The target is a response regulator transcription factor from Dactylosporangium, possibly just one domain: MNILTLPQRSASDLDHVTVLLVADGGRLMDLTRYLPQDWTVLRRTTPEPLVRDPDIVVLDDPGPRAVTAACLRHPASAIVVVLSPYSDHQEVVDVLEAGADACVRSNTTAVVAAHVEACRRRQAA

The starting binder is a nanobody: QVQLVESGGGLVQPGGSLRLSCAASGFTFSKARMTWVRQAPGKGPEWIAVIHLDVVANRTDSTKGRFTISRDNAKNTLYLQMTSLKPEDTALYYCAKRTPIFLSGPFFYRGPGTQVTVSS

Predicted structure:
Amino acid sequence: MNILTLPQRSASDLDHVTVLLVADGGRLMDLTRYLPQDWTVLRRTTPEPLVRDPDIVVLDDPGPRAVTAACLRHPASAIVVVLSPYSDHQEVVDVLEAGADACVRSNTTAVVAAHVEACRRRQAA
Amino acid sequence: QVQLVESGGGLVQPGGSLRLSCAASGFTFSKARMTWVRQAPGKGPEWIAVIHLDVVANRTDSTKGRFTISRDNAKNTLYLQMTSLKPEDTALYYCAKRTPIFLSGPFFYRGPGTQVTVSS
Repeated sequence: MNILTLPQRSASDLDHVTVLLVADGGRLMDLTRYLPQDWTVLRRTTPEPLVRDPDIVVLDDPGPRAVTAACLRHPASAIVVVLSPYSDHQEVVDVLEAGADACVRSNTTAVVAAHVEACRRRQAA
Repeated sequence: QVQLVESGGGLVQPGGSLRLSCAASGFTFSKARMTWVRQAPGKGPEWIAVIHLDVVANRTDSTKGRFTISRDNAKNTLYLQMTSLKPEDTALYYCAKRTPIFLSGPFFYRGPGTQVTVSS
């Protein structure tokens, strides 16, 4: 039996993308600058529920338990974890196993934004 | 090849119970994030509950306390136990598997679904 995919949102849905940025610090504070201008970036210190689920959740340097909690809180969202460029491979494995859809080891916001856009293209596919 | 096949739907009276099953194959089931989604005619999809690493969360307030997600990793089967069913629960129910971004394929795989109809 062939597996069915969830329906893709229309092409216009790419114009209404909402990103939830969960961060304690400011290293990704300018993320909005590197994303399409019609995307909305909401910033929080915790992955609290929203009235409408975001399309993407970006977690800045989370522990694995925080990753799993975000995955469960936002099941329709793509979960992007950003770690230090100095993180070891085990930290990457831990967050992916905890439910992250992508893991980026970078301090460069433009690089993080590029991964977020790639993740959105995969999510919409 | 990922395969998901739902079963256990049917016609049931208000107040009744059903257990839905989702038989899964073609991936490491115990490591996958799995969810139940329902869709009623004319409405968008509604995310009912999700399970990952045997930690669960309910996503829909109207089904909280009445619907329970679980899985049996030895049988590669996901379950949705539904109780106190209401006409408003009438929908196509399907399971969905998240694809990690590093793997080929769609962001979610889903099965064809199983119809649940609650009416007197």

Numbering runs sequentially along each chain, without an antibody scheme. The binder's CDR2 covers target L72, R73 and P75, CDR3 reaches target D101 and R122, and framework residues meet the target's N-terminal loop around L6. All structures here are predicted, and every binding outcome is computed from them rather than measured. Each variant is built on the template, meaning the best design so far.

## Variant 1: R59G and P106E

In CDR2, R59 forms a salt bridge with target D53 and contacts R73 and P75, while CDR3's P106 rests on target T5. What the pair produces is weaker predicted binding. No reliable pose emerges. Losing the salt bridge could be responsible, but neither substitution is tested alone.

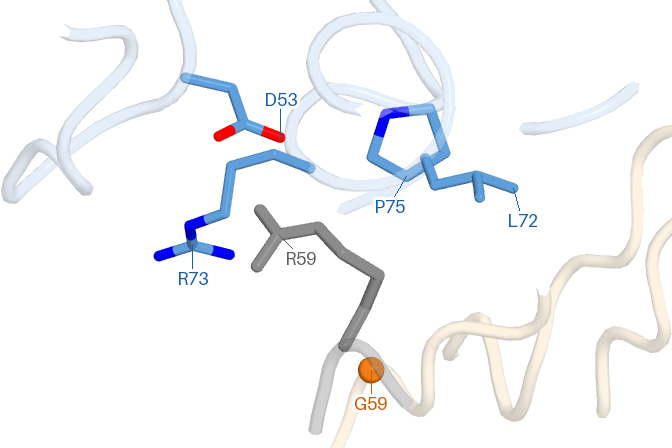
R59G near target D53, R73 and P75, with the old side chain gray, the new one orange and target residues blue. In every panel, a dashed line is a polar contact in that particular model; the text follows the consensus of the predictions, so the two can differ.

## Variant 2: F108V

CDR3's F108 lies against target L6. Valine presumably leaves the binder on par with the template in modelled binding. It still reaches L6, so the ring seems dispensable here.

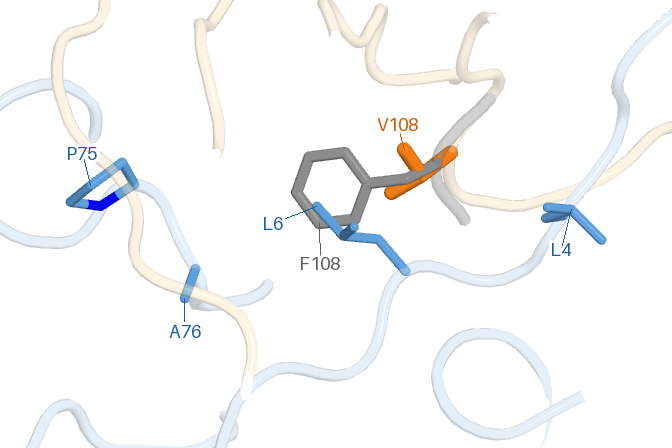
F108V beside target L6, P75 and A76.

## Variant 3: P100S and F108G

Within CDR3, P100 grazes target D101 and R122, and F108 contacts target L6. It would seem that these substitutions leave predicted affinity lower. S100 makes no lasting contact, while G108 hydrogen-bonds to L6, backbone to backbone. Both changes could make the loop too flexible.

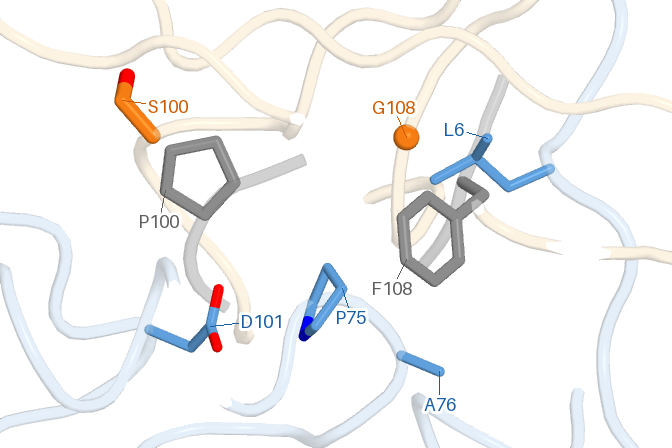
P100S and F108G with target L6, P75, A76 and D101.

## Variant 4: I101L

CDR3's I101 nestles against target D101, C119 and R122, its backbone hydrogen-bonding to D101 and R122. Leucine is predicted to make a tighter binder. It keeps those contacts and adds target Q123, perhaps because branching farther from the backbone fits better. This becomes the template.

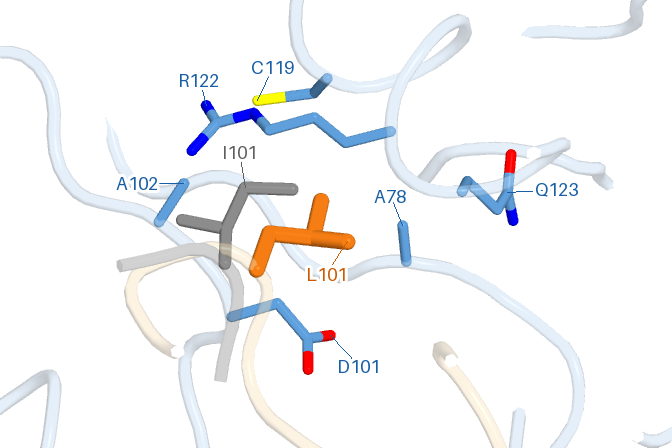
I101L among target D101, C119, R122 and Q123.

## Variant 5: Y109L

In this template, CDR3's Y109 has no consistent target contact. The computed consequence of leucine is weakened binding. L109 touches target I3, but binder L101 loses target Q123, and binder F102 loses target L96 and D101. Gains at the target's N-terminus may come at the expense of CDR3's fit elsewhere.

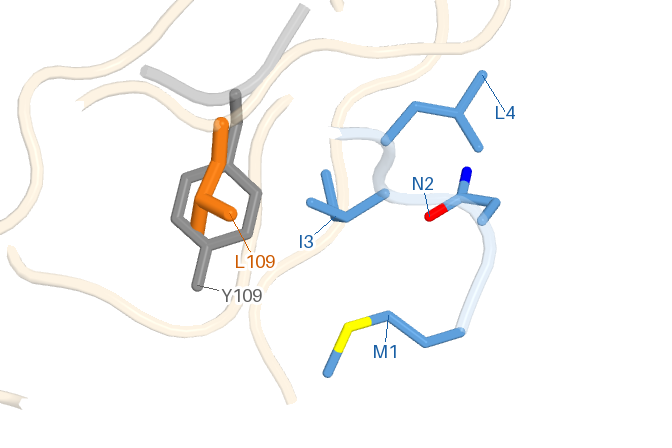
Y109L beside target M1, N2, I3 and L4.

## Variant 6: V50F

CDR2's V50 sits on target L72 and P75. Carrying phenylalanine, the binder is expected to bind like the template. F50 keeps only P75, and some other contacts disappear, possibly offset by a new salt bridge from binder K31 to target E97. Valine stays.

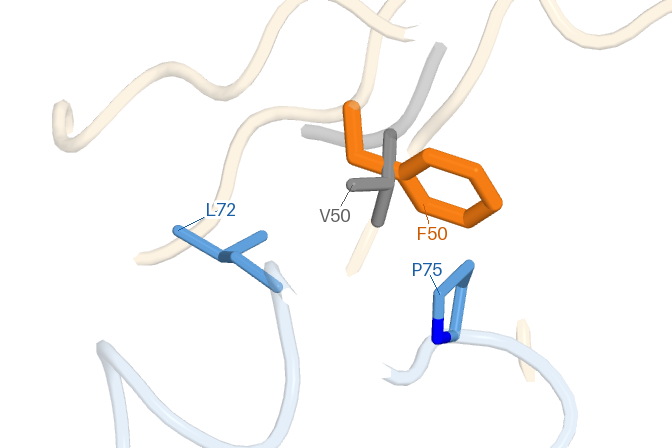
V50F against target L72 and P75.

## Variant 7: L101F

Binder L101 contacts target D101, C119, R122 and Q123. What phenylalanine produces is weaker modelled binding. The backbone hydrogen bonds persist, but the ring trades target Q123 for A102, and binder F102 loses target D101. A rigid ring may suit this spot less well than leucine.

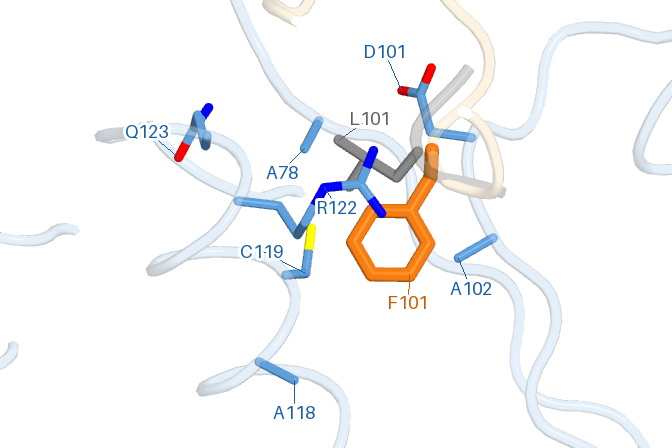
L101F among target D101, A102, C119, R122 and Q123.

## Variant 8: R98D

CDR3's R98 pairs with target D101 and hydrogen-bonds to the target backbone at P75 and S77. In predicted binding, aspartate makes the binder far inferior to the template. No dependable pose remains. The reversal probably sets two negative charges against each other, besides removing arginine's reach and hydrogen-bond donors.

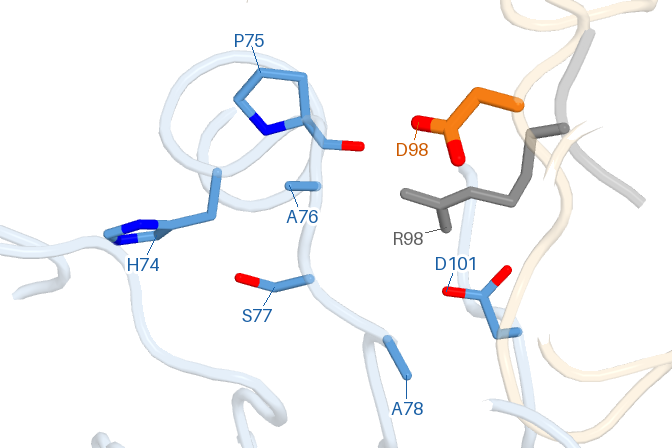
R98D laid onto the template's pose, near target P75, S77 and D101.

## Variant 9: R33A

CDR1's R33 touches target C71 and hydrogen-bonds to the backbone of target G99. Alanine seems to leave computed affinity about where it was. A33 only brushes C71, but binder R98 now contacts that residue, which may compensate. The template keeps R33.

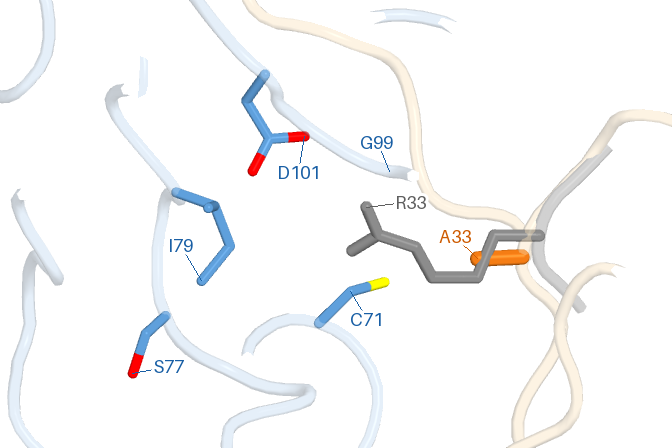
R33A near target C71, G99 and D101.

## Variant 10: T35N

CDR1's T35 only skims target P75. Asparagine likely makes the modelled binding neither tighter nor looser. Its contact is just as marginal, which may explain the tolerance, although binder L101 loses target Q123. Threonine stays.

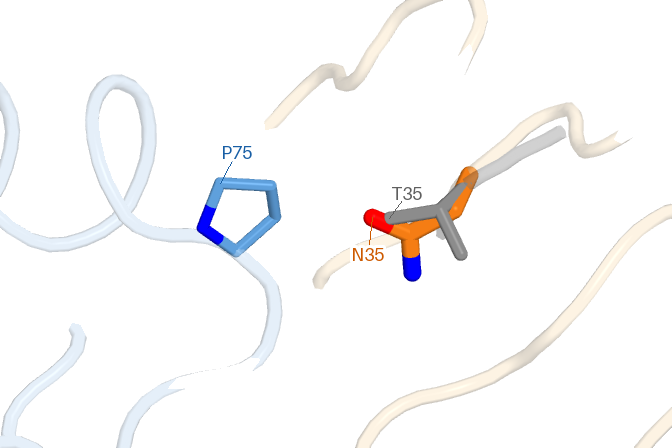
T35N beside target P75.

## Variant 11: A57Y

CDR2's A57 touches target L72. The predicted consequence of tyrosine is strengthened binding. Y57 spans target L72 and R73, and a ring lying along their hydrocarbon portions plausibly outweighs contacts lost by binder R33 and R59. This is the new template.

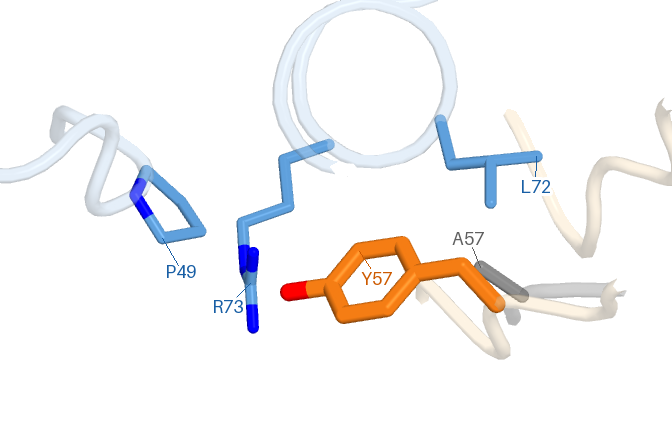
A57Y with target P49, L72 and R73.

## Variant 12: R59K and F107L

Binder R59 engages target D53, the R73 backbone and P75, while CDR3's F107 contacts target A76, A78 and Q123. Carrying both substitutions, the binder is expected to bind better than the template.

K59 keeps the salt bridge and hydrogen bond, while L107 merely grazes target Q8 and A76. Binder R98 gains a hydrogen bond to target P75, and binder L101 reaches target A78. CDR3 may settle more snugly, though neither substitution can take sole credit. Both are carried forward.

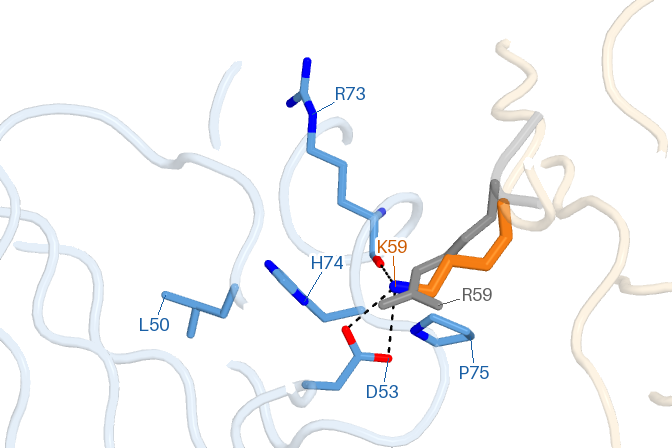
R59K near target D53, R73 and P75.

## Variant 13: R33A and F108V

Binder R33 now hydrogen-bonds to the backbone of target C71, and binder F108 contacts target L6 and A76. It would seem that the pair leaves predicted affinity much lower. There is no trustworthy pose, although each substitution was tolerated alone on an earlier template. The two supports may back each other up, or the newer template may depend on them more.

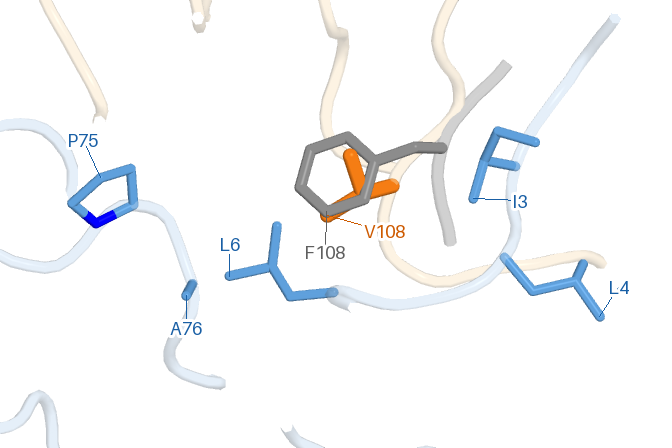
F108V among target L4, L6, P75 and A76.

## Variant 14: V55M

CDR2's V55 rests on target T68 and L72. Methionine is predicted to make the binder neither tighter nor looser. It additionally reaches target R65 and A69, but ordering a flexible side chain may cancel the gain. Valine stays.

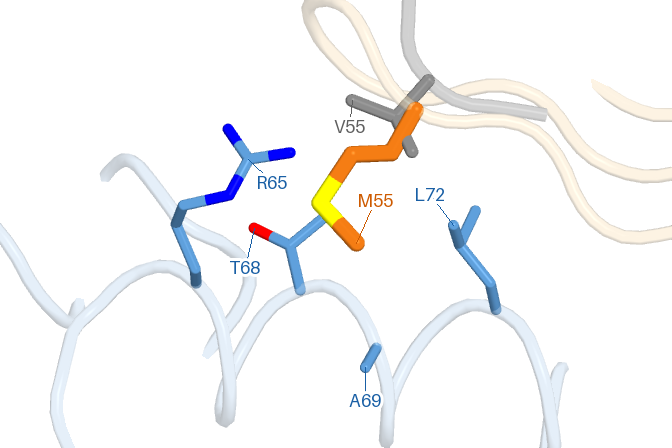
V55M along target R65, T68, A69 and L72.

## Variant 15: V50M

Binder V50 still contacts target L72 and P75. The computed consequence of methionine is preserved binding. M50 touches the same pair, suggesting room for nonpolar side chains of several sizes. The template is unchanged.

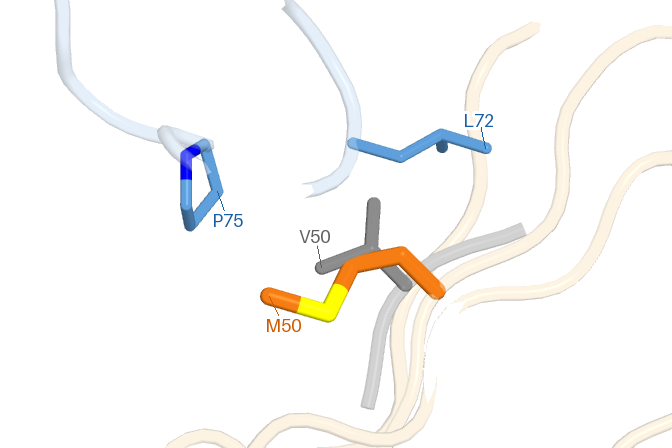
V50M against target L72 and P75.

## Variant 16: R33Q

Binder R33 leans on target C71 and hydrogen-bonds to its backbone. Carrying glutamine, the binder is expected to bind like the template. Q33 keeps the hydrogen bond, so positive charge seems unnecessary here. The substitution is not carried forward.

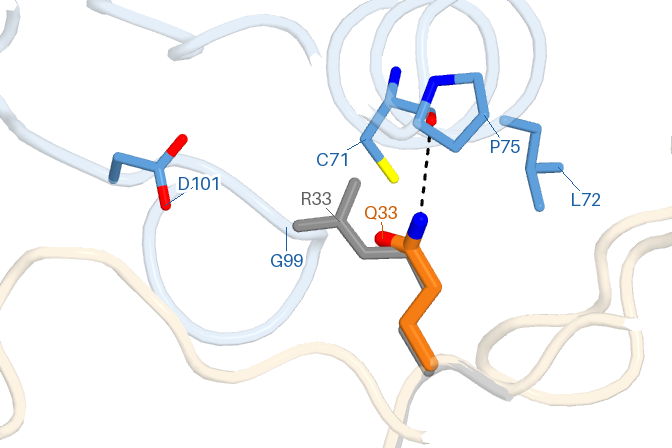
R33Q near target C71, L72 and G99.

## Variant 17: V55L and L101F

Binder V55 touches target T68 and L72, while binder L101 contacts target A78, D101, C119, R122 and Q123. What the pair produces is weaker predicted binding. L55 loses L72, F101 keeps leucine's partners, and binder R98 loses its hydrogen bond to target P75. Variant 7 makes L101F a suspect, but V55L may contribute.

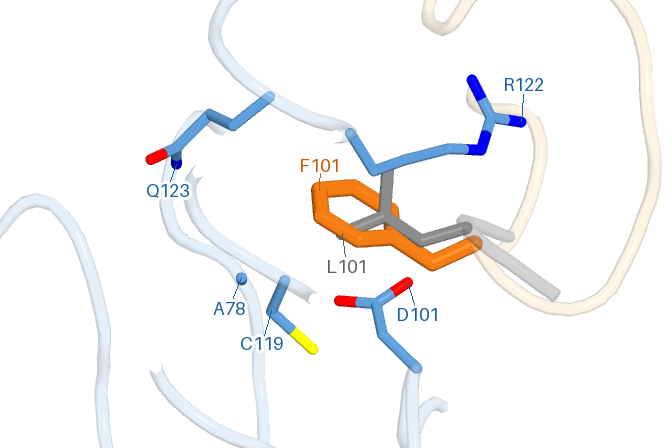
L101F among target A78, D101, C119, R122 and Q123.

## The resulting design

The best design is variant 12, which carries A57Y, R59K, I101L and F107L and is predicted to bind far better than the starting nanobody: QVQLVESGGGLVQPGGSLRLSCAASGFTFSKARMTWVRQAPGKGPEWIAVIHLDVVYNKTDSTKGRFTISRDNAKNTLYLQMTSLKPEDTALYYCAKRTPLFLSGPLFYRGPGTQVTVSS

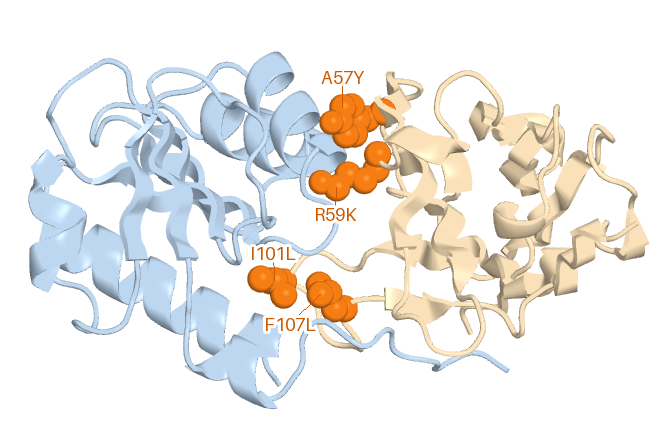
The whole final complex, target pale blue and binder pale orange, with side chains that differ from the start as orange spheres.

The predictions favor positive residues facing two target aspartates: binder R98 opposite D101, and lysine or arginine at binder position 59 opposite D53. Both also hydrogen-bond to the target backbone. Leucine is preferred over isoleucine or phenylalanine at binder position 101, against target C119, R122 and Q123, and tyrosine over alanine at 57, across target L72 and R73. Binder W47, Y94 and F108 give target L6 a hydrophobic surface, though only F108 is varied. Binder L107 is supported only alongside K59.

Binder positions 33, 35, 50 and 55 tolerate the single substitutions tried, with no predicted gain from extra bulk. The models argue against an acid at binder position 98, phenylalanine at 101, leucine at 109, and the pairs that introduce glycine while removing a CDR3 proline. They also disfavor trimming binder R33 and F108 together, however harmless each change looks alone.